Side-chain substitutions in a minibinder against a Chitinophaga AAA domain-containing protein

A surface that mixes exposed hydrophobic side chains with charged groups and polar loops makes competing demands: a binder must cover the oily parts while replacing the hydrogen bonds that the polar parts make with water. Here that surface belongs to an AAA domain-containing protein from Chitinophaga. All structures and outcomes below are model predictions, untested by experiment.

Target sequence: MNFNPKKLFVIVGYPHTGKTKTLQQIFQRRLFFPFKQPIQAPSLGAAPFIVVNNSDTNHRSDDQLARIRSALHFHTETDTSFLIPASLVFDDSIRDMKGILAYLNRSGLDVHYLVLRNSWFDKHVISDDDLLLLEQHVENGTIHILDRLVTQSKLRFDERVKEIEALMRTVVESRVRYCE

Starting binder: HPEEESEEEAEEDAAWFAEAAREERLWDQYMDQFYDQVAPLLSPDGYLSDEDFDIAWEIFEKIVAAYEAALDQ

Folding the sequences together gives this model.
């Protein structure tokens, strides 16, 4: 057994922050199927990825967790990293993300949260209270805040995707990123 | 007319965001169908056996093909 934990990136944001479209632009494809062989993106180098697209404005968090667990289980023996979107929701009996965070804390993966602070469709900004709650519930992971304003601007949305790609590439190519 | 050029740029961006939203909603619909069909195959812990994996794979490929066809319409 190797003890180099697989990397898992979580794109975190309120609904309509462009999580799914970000995944699509990184990999230059519309479709992500967690039960197929890993894929690569030119911007991320040679690192292979399984993308689990959980983004849905109406999905229950326990359904989202089940999809994540199934994909990770399917790829137990696969040499890959993972990329998933997750909606930032607290104190909601159906959509609360605490169960997903607790699972990831125990997963043994090298988890990196990429927080999209600004929405792409409207002017919602993740509140300081929600950021604090996220920080309190992330026990084993690194939180990266992306605060670029992208509302209704394709150019600025593209720039945020490039920031995400650069960050992810640095993480997959580096062994020492603890100062983040 | 600067305001008209700005309106055209805003309309192009809005169309792009609207199409992105349509694609996302369509994907969610087809993935819901996939998981509904796979759910009976999952163990109580949410895992697939090796035998049931081949079945889930076939379901997934059929759903994918339908989604790709729907996207191009």
């Amino acid at each position: 057994m190797n003890f180099n934990p697989k990397k898992l990136f979580v794109i975190v944001g309120y609904p309509h922050t462009g999580k799914t479209k970000t995944l699509q632009q990184i990999f230059q494809r519309r479709l992500f199927f967690p039960f197929k062989q890993p894929i690569q993106a030119p911007s991320l180098g040679a690192a292979p990825f399984i993308v689990v697209n959980n983004s849905d404005t109406n999905h229950r968090s326990d359904d989202q967790l089940a999809r994540i667990r199934s994909a990770l289980h399917f790829h137990t023996e696969t040499d890959t990293s993972f990329l998933i979107p997750a909606s930032l929701v607290f104190d909601d009996s159906i959509r609360d993300m605490k169960g997903i965070l607790a699972y990831l804390n125990r997963s043994g993966l090298d988890v990196h949260y990429l927080v999209l602070r600004n929405s792409w469709f409207d002017k919602h900004v993740i509140s300081d209270d929600d950021l604090l709650l996220l920080e309190q519930h992330v026990e084993n992971g690194t939180i990266h805040i992306l605060d670029r304003l992208v509302t209704q601007s394709k150019l600025r949305f593209d720039e945020r995707v490039k920031e995400i790609e650069a960050l992810m590439r640095t993480v997959v190519e580096s062994r020492v990123r603890y100062c983040e | 007319h600067p305001e008209e050029e700005s309106e055209e740029e805003a309309e192009e961006d809005a169309a792009w965001f609207a199409e992105a939203a349509r694609e996302e909603r369509l994907w969610d619909q087809y993935m819901d169908q996939f998981y509904d069909q796979v759910a009976p195959l999952l163990s109580p812990d949410g895992y697939l056996s090796d035998e049931d994996f081949d079945i889930a794979w076939e379901i997934f490929e059929k759903i994918v093909a339908a989604y790709e066809a729907a996207l191009d319409q």

The binder has 73 residues, with two helices joined by a loop, and initially cannot be placed reliably on the target. Each trial is compared with the current lead, the best design so far.

Trial 1. A20Y, in the binder's first helix, scores below the starting design. Neither the small alanine nor the bulky tyrosine gives a dependable binding mode, so no contact explains the drop.

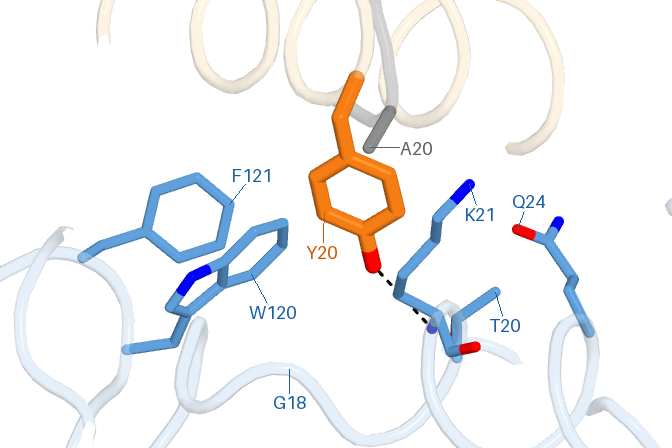
A20Y near target T20, K21, W120 and F121, with the old side chain gray, the new one orange and target residues blue. In every panel, a dashed line is a polar contact in that particular model; the description keeps to bonds found in a majority of the models.

Trial 2. W16E, also in the first helix, has a negative predicted effect. Trading a large aromatic ring for a carboxylate may remove useful hydrophobic surface, but both placements are too uncertain to tell.

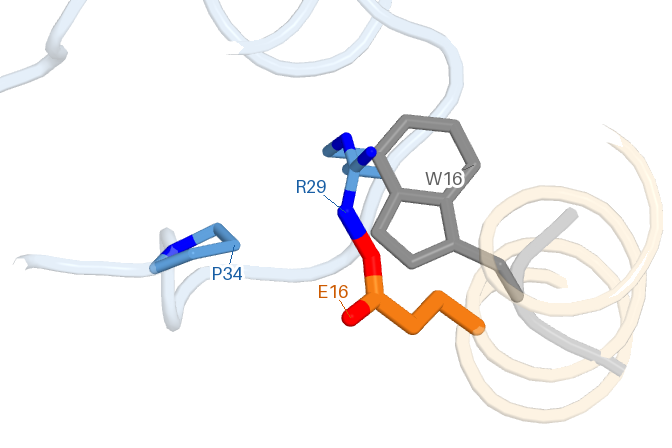
W16E near target R29 and P34, with the old binder overlaid on the new pose.

Trial 3. With F17R+F60A, predicted binding is reduced. Each helix loses a phenylalanine, and the binder still finds no settled position, so neither substitution can be singled out. The starting design remains the current lead.

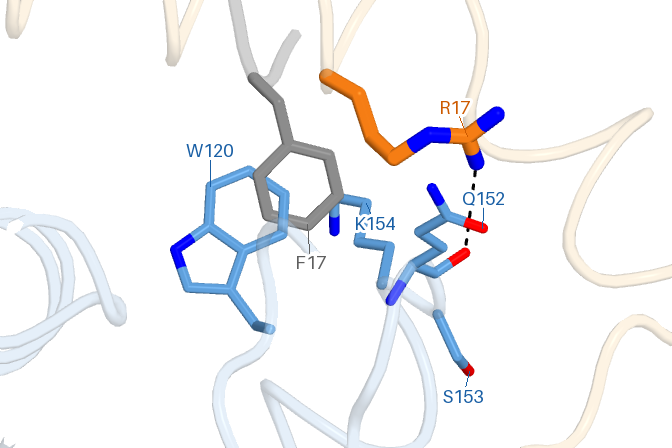
F17R beside target W120, Q152, S153 and K154.

Trial 4. Y47L+F53Y scores above the starting design and becomes the current lead. A defined binding mode emerges: binder L47, in the loop, rests against target H73, while binder Y53, in the second helix, lies among target F33, F35, K36 and F74. Tyrosine plausibly suits this aromatic patch with a polar edge, though the two substitutions share the credit.

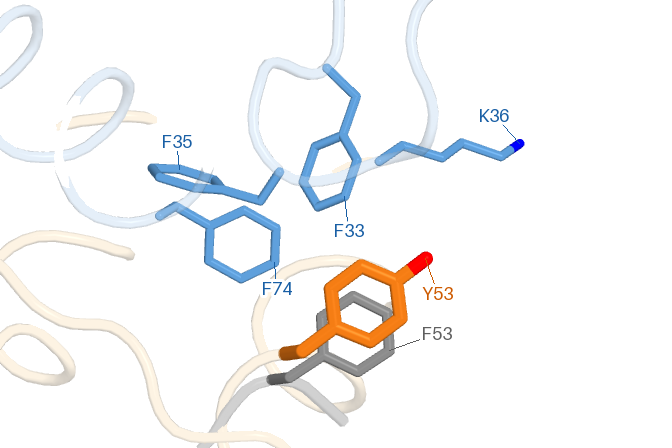
F53Y with target F33, F35, K36 and F74, the old binder overlaid on the new pose.

Trial 5. The predicted effect of E24M is negative. Binder E24, in the first helix, sits near the like charge of target D56, yet methionine leaves the whole placement uncertain. Removing an apparent repulsion is not enough, and the contacts do not reveal why.

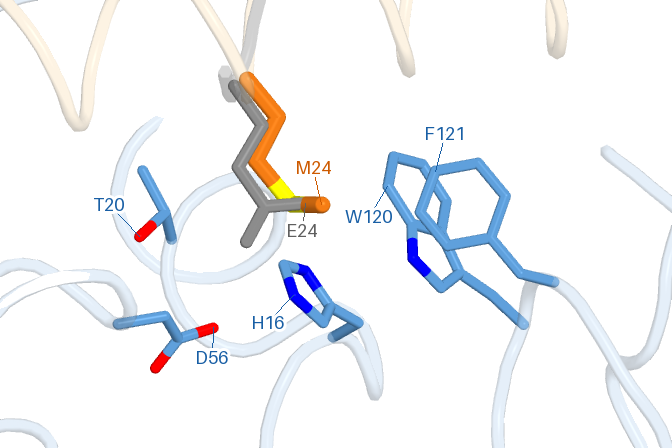
E24M with target H16, T20, D56, W120 and F121.

Trial 6. F34Q+L47F scores below the current lead. In the binder's first helix, F34 touches target F33, whereas glutamine finds no stable partner. Binder F47 keeps the contact with target H73 and adds R69. The lost aromatic contact may outweigh that gain, but contacts elsewhere also rearrange.

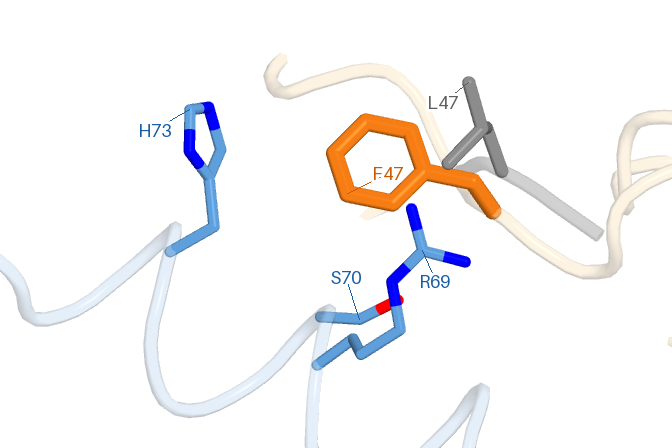
L47F with target R69, S70 and H73, the old binder overlaid on the new pose.

Trial 7. Predicted binding is improved by F60Y+V64E, both in the second helix, and the pair is kept. Binder F60 lies against target L31, F32 and F33; tyrosine covers F32, F33 and F35 and hydrogen-bonds to the F33 backbone. Binder position 64 moves from target L31 to F32, and binder Y53 gains a hydrogen bond to the target F35 backbone. Pairing ring contacts with backbone bonds probably helps fix the binder along this loop.

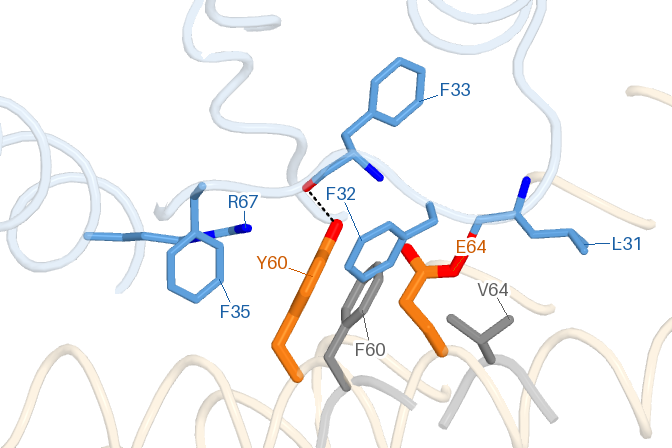
F60Y+V64E with target L31, F32, F33, F35 and R67.

Trial 8. E19Q+Y67F has a strongly negative predicted effect. Neither first-helix E19 nor second-helix Y67 of the binder has a persistent partner. Q19 has none either, while F67 reaches target R30 and L31. Elsewhere, binder E23 loses its salt bridge to target K21, and binder E24 and D28 lose hydrogen bonds, which may cost more than the new hydrophobic contacts return.

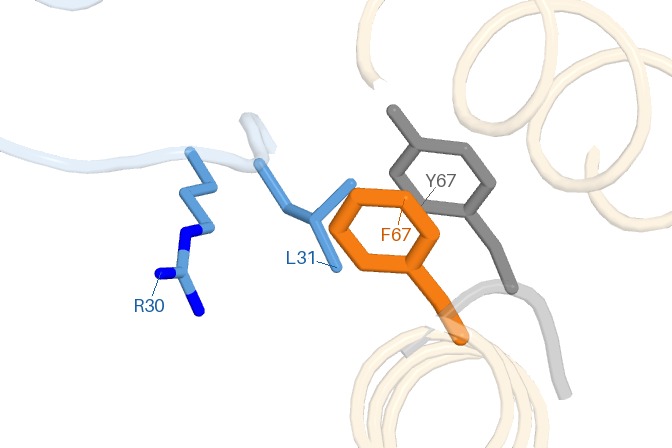
Y67F beside target R30 and L31.

Trial 9. A20V+Y53F scores far below the current lead, and the placement becomes unreliable. Binder A20 sits against target K21 and W120, where branched valine may be too bulky. Phenylalanine removes the hydroxyl of binder Y53, a residue that hydrogen-bonds to the target F35 backbone and touches K36, S70, A71 and F74. Either change could be responsible.

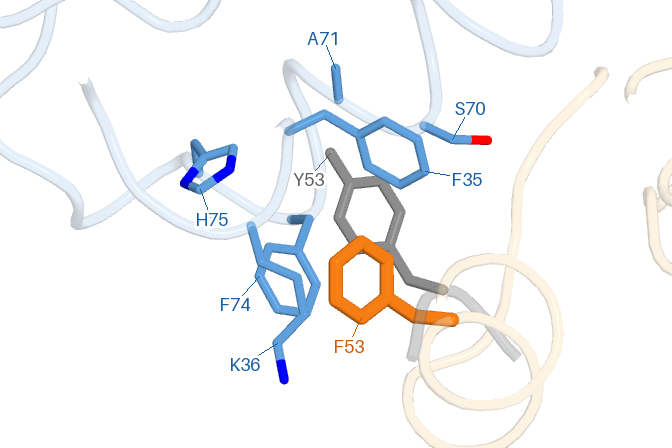
Y53F with target F35, K36, S70, A71 and F74, the variant overlaid on the earlier design's pose.

Trial 10. Predicted binding is sharply reduced by E23D in the first helix. Both acids form a salt bridge with target K21, but aspartate is shorter and less favorable in helices. Keeping the bridge may displace the helix: binder E24 loses its hydrogen bond to target H16, and binder M31 leaves target S55.

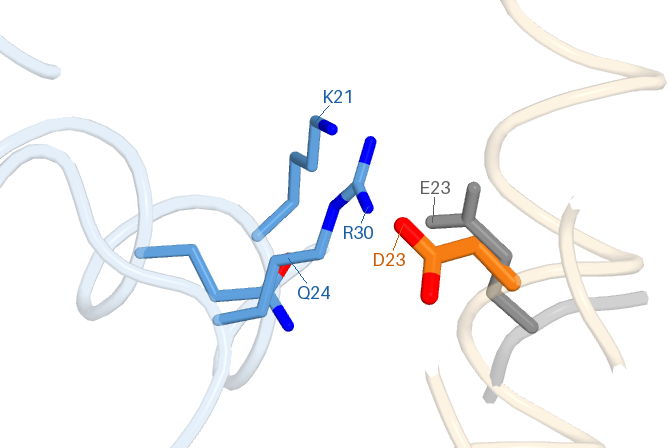
E23D with target K21, Q24 and R30.

Trial 11. W27Y, in the first helix, has a positive predicted effect and is carried forward. Tryptophan touches target N53 and hydrogen-bonds to the N54 backbone; tyrosine instead bonds to N53 and touches T20 and F32. Binder Y30 and M31 also reach target F32, although binder D28 loses contacts. The smaller ring seems to let the helix settle around that phenylalanine while retaining a polar anchor.

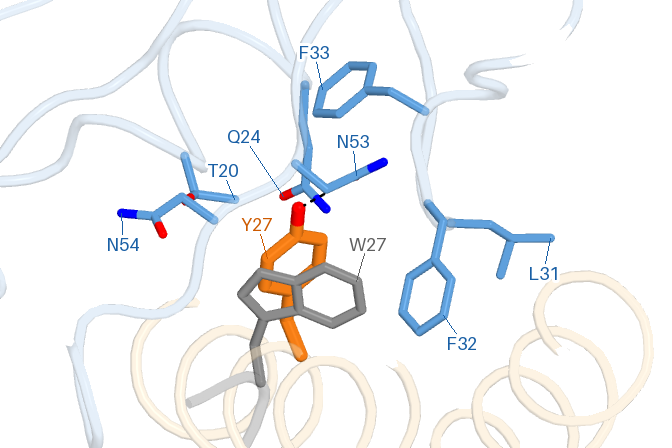
W27Y with target T20, F32, N53 and N54.

Trial 12. F34L+Y60R scores well below the current lead. Binder position 34 switches from target F35 to F33. Binder Y60 spans target F32 through F35, whereas arginine keeps only F33, loses the backbone hydrogen bond and approaches the positive R29 and K36. Poorer coverage and repulsion are likely costs, though the leucine may contribute.

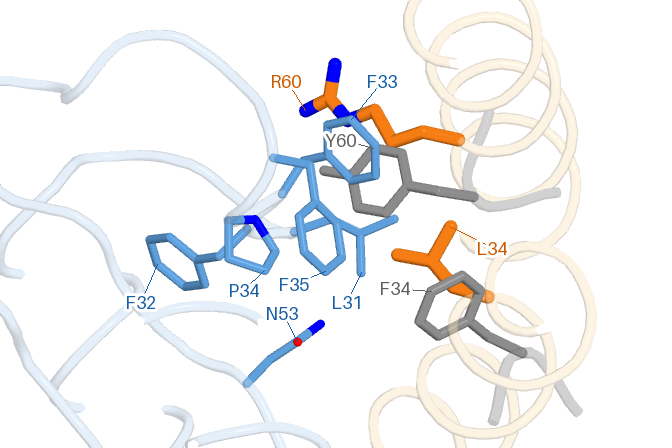
F34L+Y60R with target L31, F32, F33, P34, F35 and N53.

Trial 13. For D13E+Y60D, the predicted effect is large and negative, with no dependable placement remaining. Binder D13, in the first helix, touches target S153 and hydrogen-bonds to the K154 backbone, a geometry that longer glutamate may disturb. Aspartate at binder position 60 offers a charge where a ring covered the target's phenylalanines, a plausible but unisolated cause.

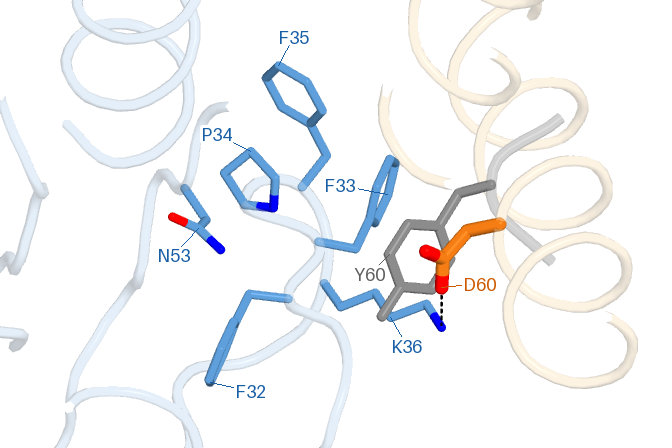
Y60D with target F32, F33, P34, F35, K36 and N53.

Trial 14. L42I, in the loop, scores above the current lead and replaces it. Leucine only grazes target A66, while isoleucine sits against both D63 and A66. Branching nearer the backbone appears to fit this target helix better at the same side-chain size. Binder F34 also gains contact with target R67.

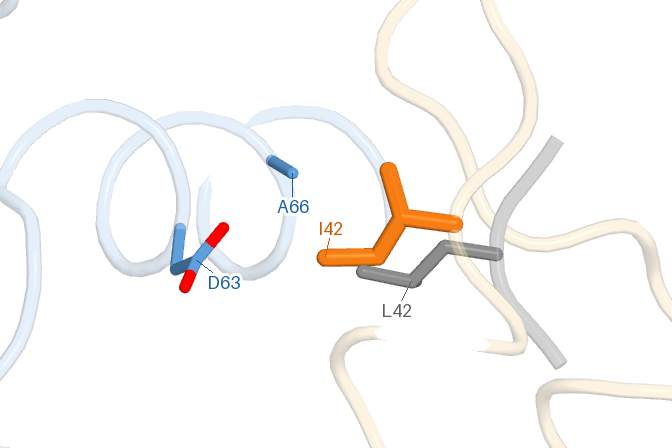
L42I beside target D63 and A66.

Trial 15. Predicted binding is essentially unchanged by D13N+A56M, which is not kept. Binder N13 retains the hydrogen bond to the target K154 backbone and adds one to that of Q152. In the second helix, binder M56 meets target F35 more fully than alanine does. These gains may be offset as binder F34 leaves target F35 and binder Y35 loses its bond to the target N53 backbone.

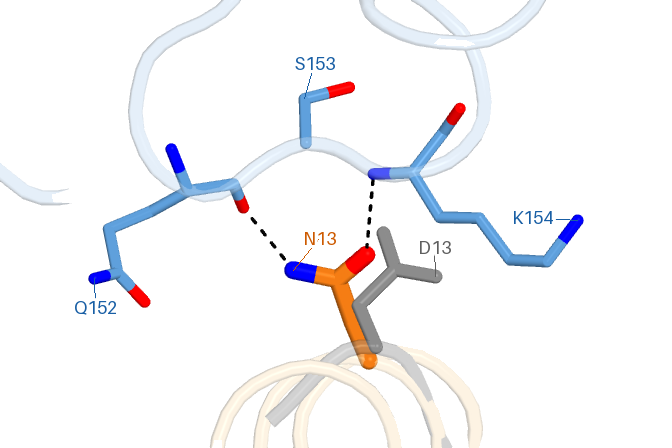
D13N with target Q152, S153 and K154.

Trial 16. L47R+I63A scores about level with the current lead, which stays. Binder L47 touches target R69; arginine also reaches S70 and hydrogen-bonds to H73. In the second helix, alanine at binder position 63 gives up most of isoleucine's contact with target F32. A gain and a loss may cancel, or both may be small.

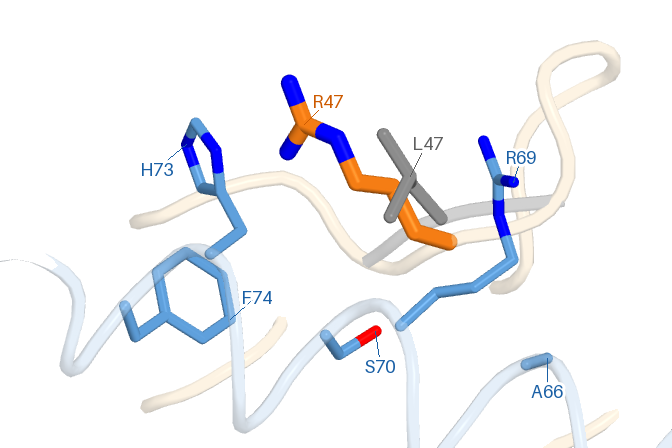
L47R with target A66, R69, S70, H73 and F74.

Trial 17. Y60F+E64Y greatly reduces predicted binding. With phenylalanine, binder position 60 loses hydrogen bonds to target N53 and the F33 backbone. With tyrosine, position 64 loses its bond to the target F32 backbone and touches only L31. The binder shifts, and its Y27 and M31 leave target F32, suggesting that rings alone do not hold this alignment.

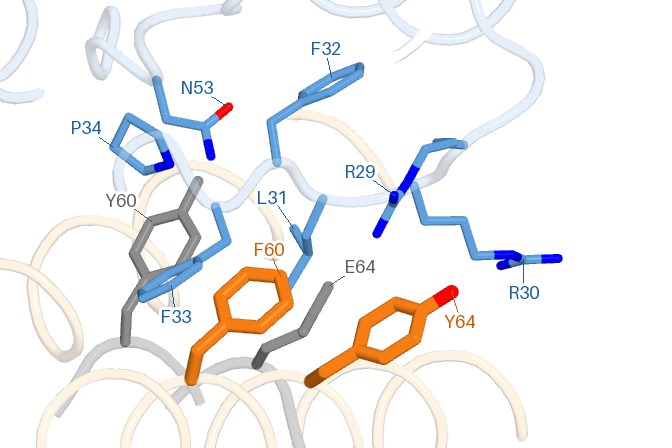
Y60F+E64Y with target L31, F32, F33, P34 and N53.

The best design is the lead from trial 14, carrying W27Y+L42I+Y47L+F53Y+F60Y+V64E. It scores far above the start, and its interface is predicted with confidence.

Final binder: HPEEESEEEAEEDAAWFAEAAREERLYDQYMDQFYDQVAPLISPDGLLSDEDYDIAWEIYEKIEAAYEAALDQ

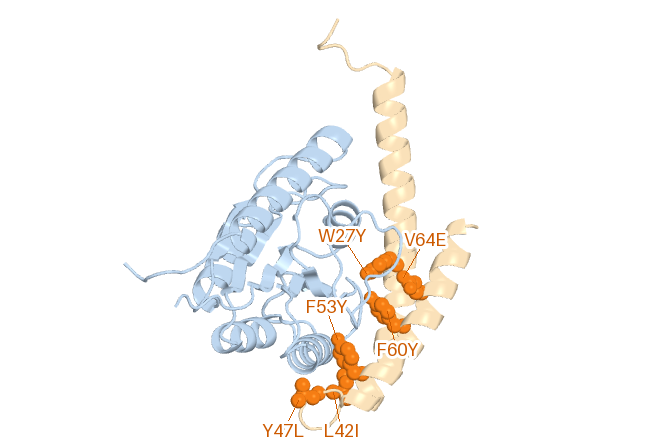
The final complex, with the target pale blue, the binder pale orange and side chains that differ from the start as orange spheres.

The predictions favor covering the target's L31 to F35 loop with side chains that also make hydrogen bonds. Binder Y27, Y53 and Y60 combine both roles, and E64 bonds to the loop's backbone, with hydrophobic support from binder M31, F34, W57 and I63. Only Y27 among these was improved by a lone substitution, so the others' individual shares are less certain.

Around this center, the models favor isoleucine at binder position 42 against target D63 and A66. They retain binder W16, F17 and a small A20 near target W120, and Y35 bonding to target N54 and R67. Binder acids E23, D54 and D72 pair with target K21, K36 and R30, respectively, while binder positions 13 and 47 appear to allow some polar alternatives.

The predictions argue against shortening binder E23 or replacing E24 with methionine. With less certainty, since these changes mostly come in pairs, they also disfavor enlarging A20, replacing F34, putting a charge at position 60, or stripping the hydroxyl from Y53 or Y60. Extra contacts tend not to pay when existing hydrogen bonds are lost along the way.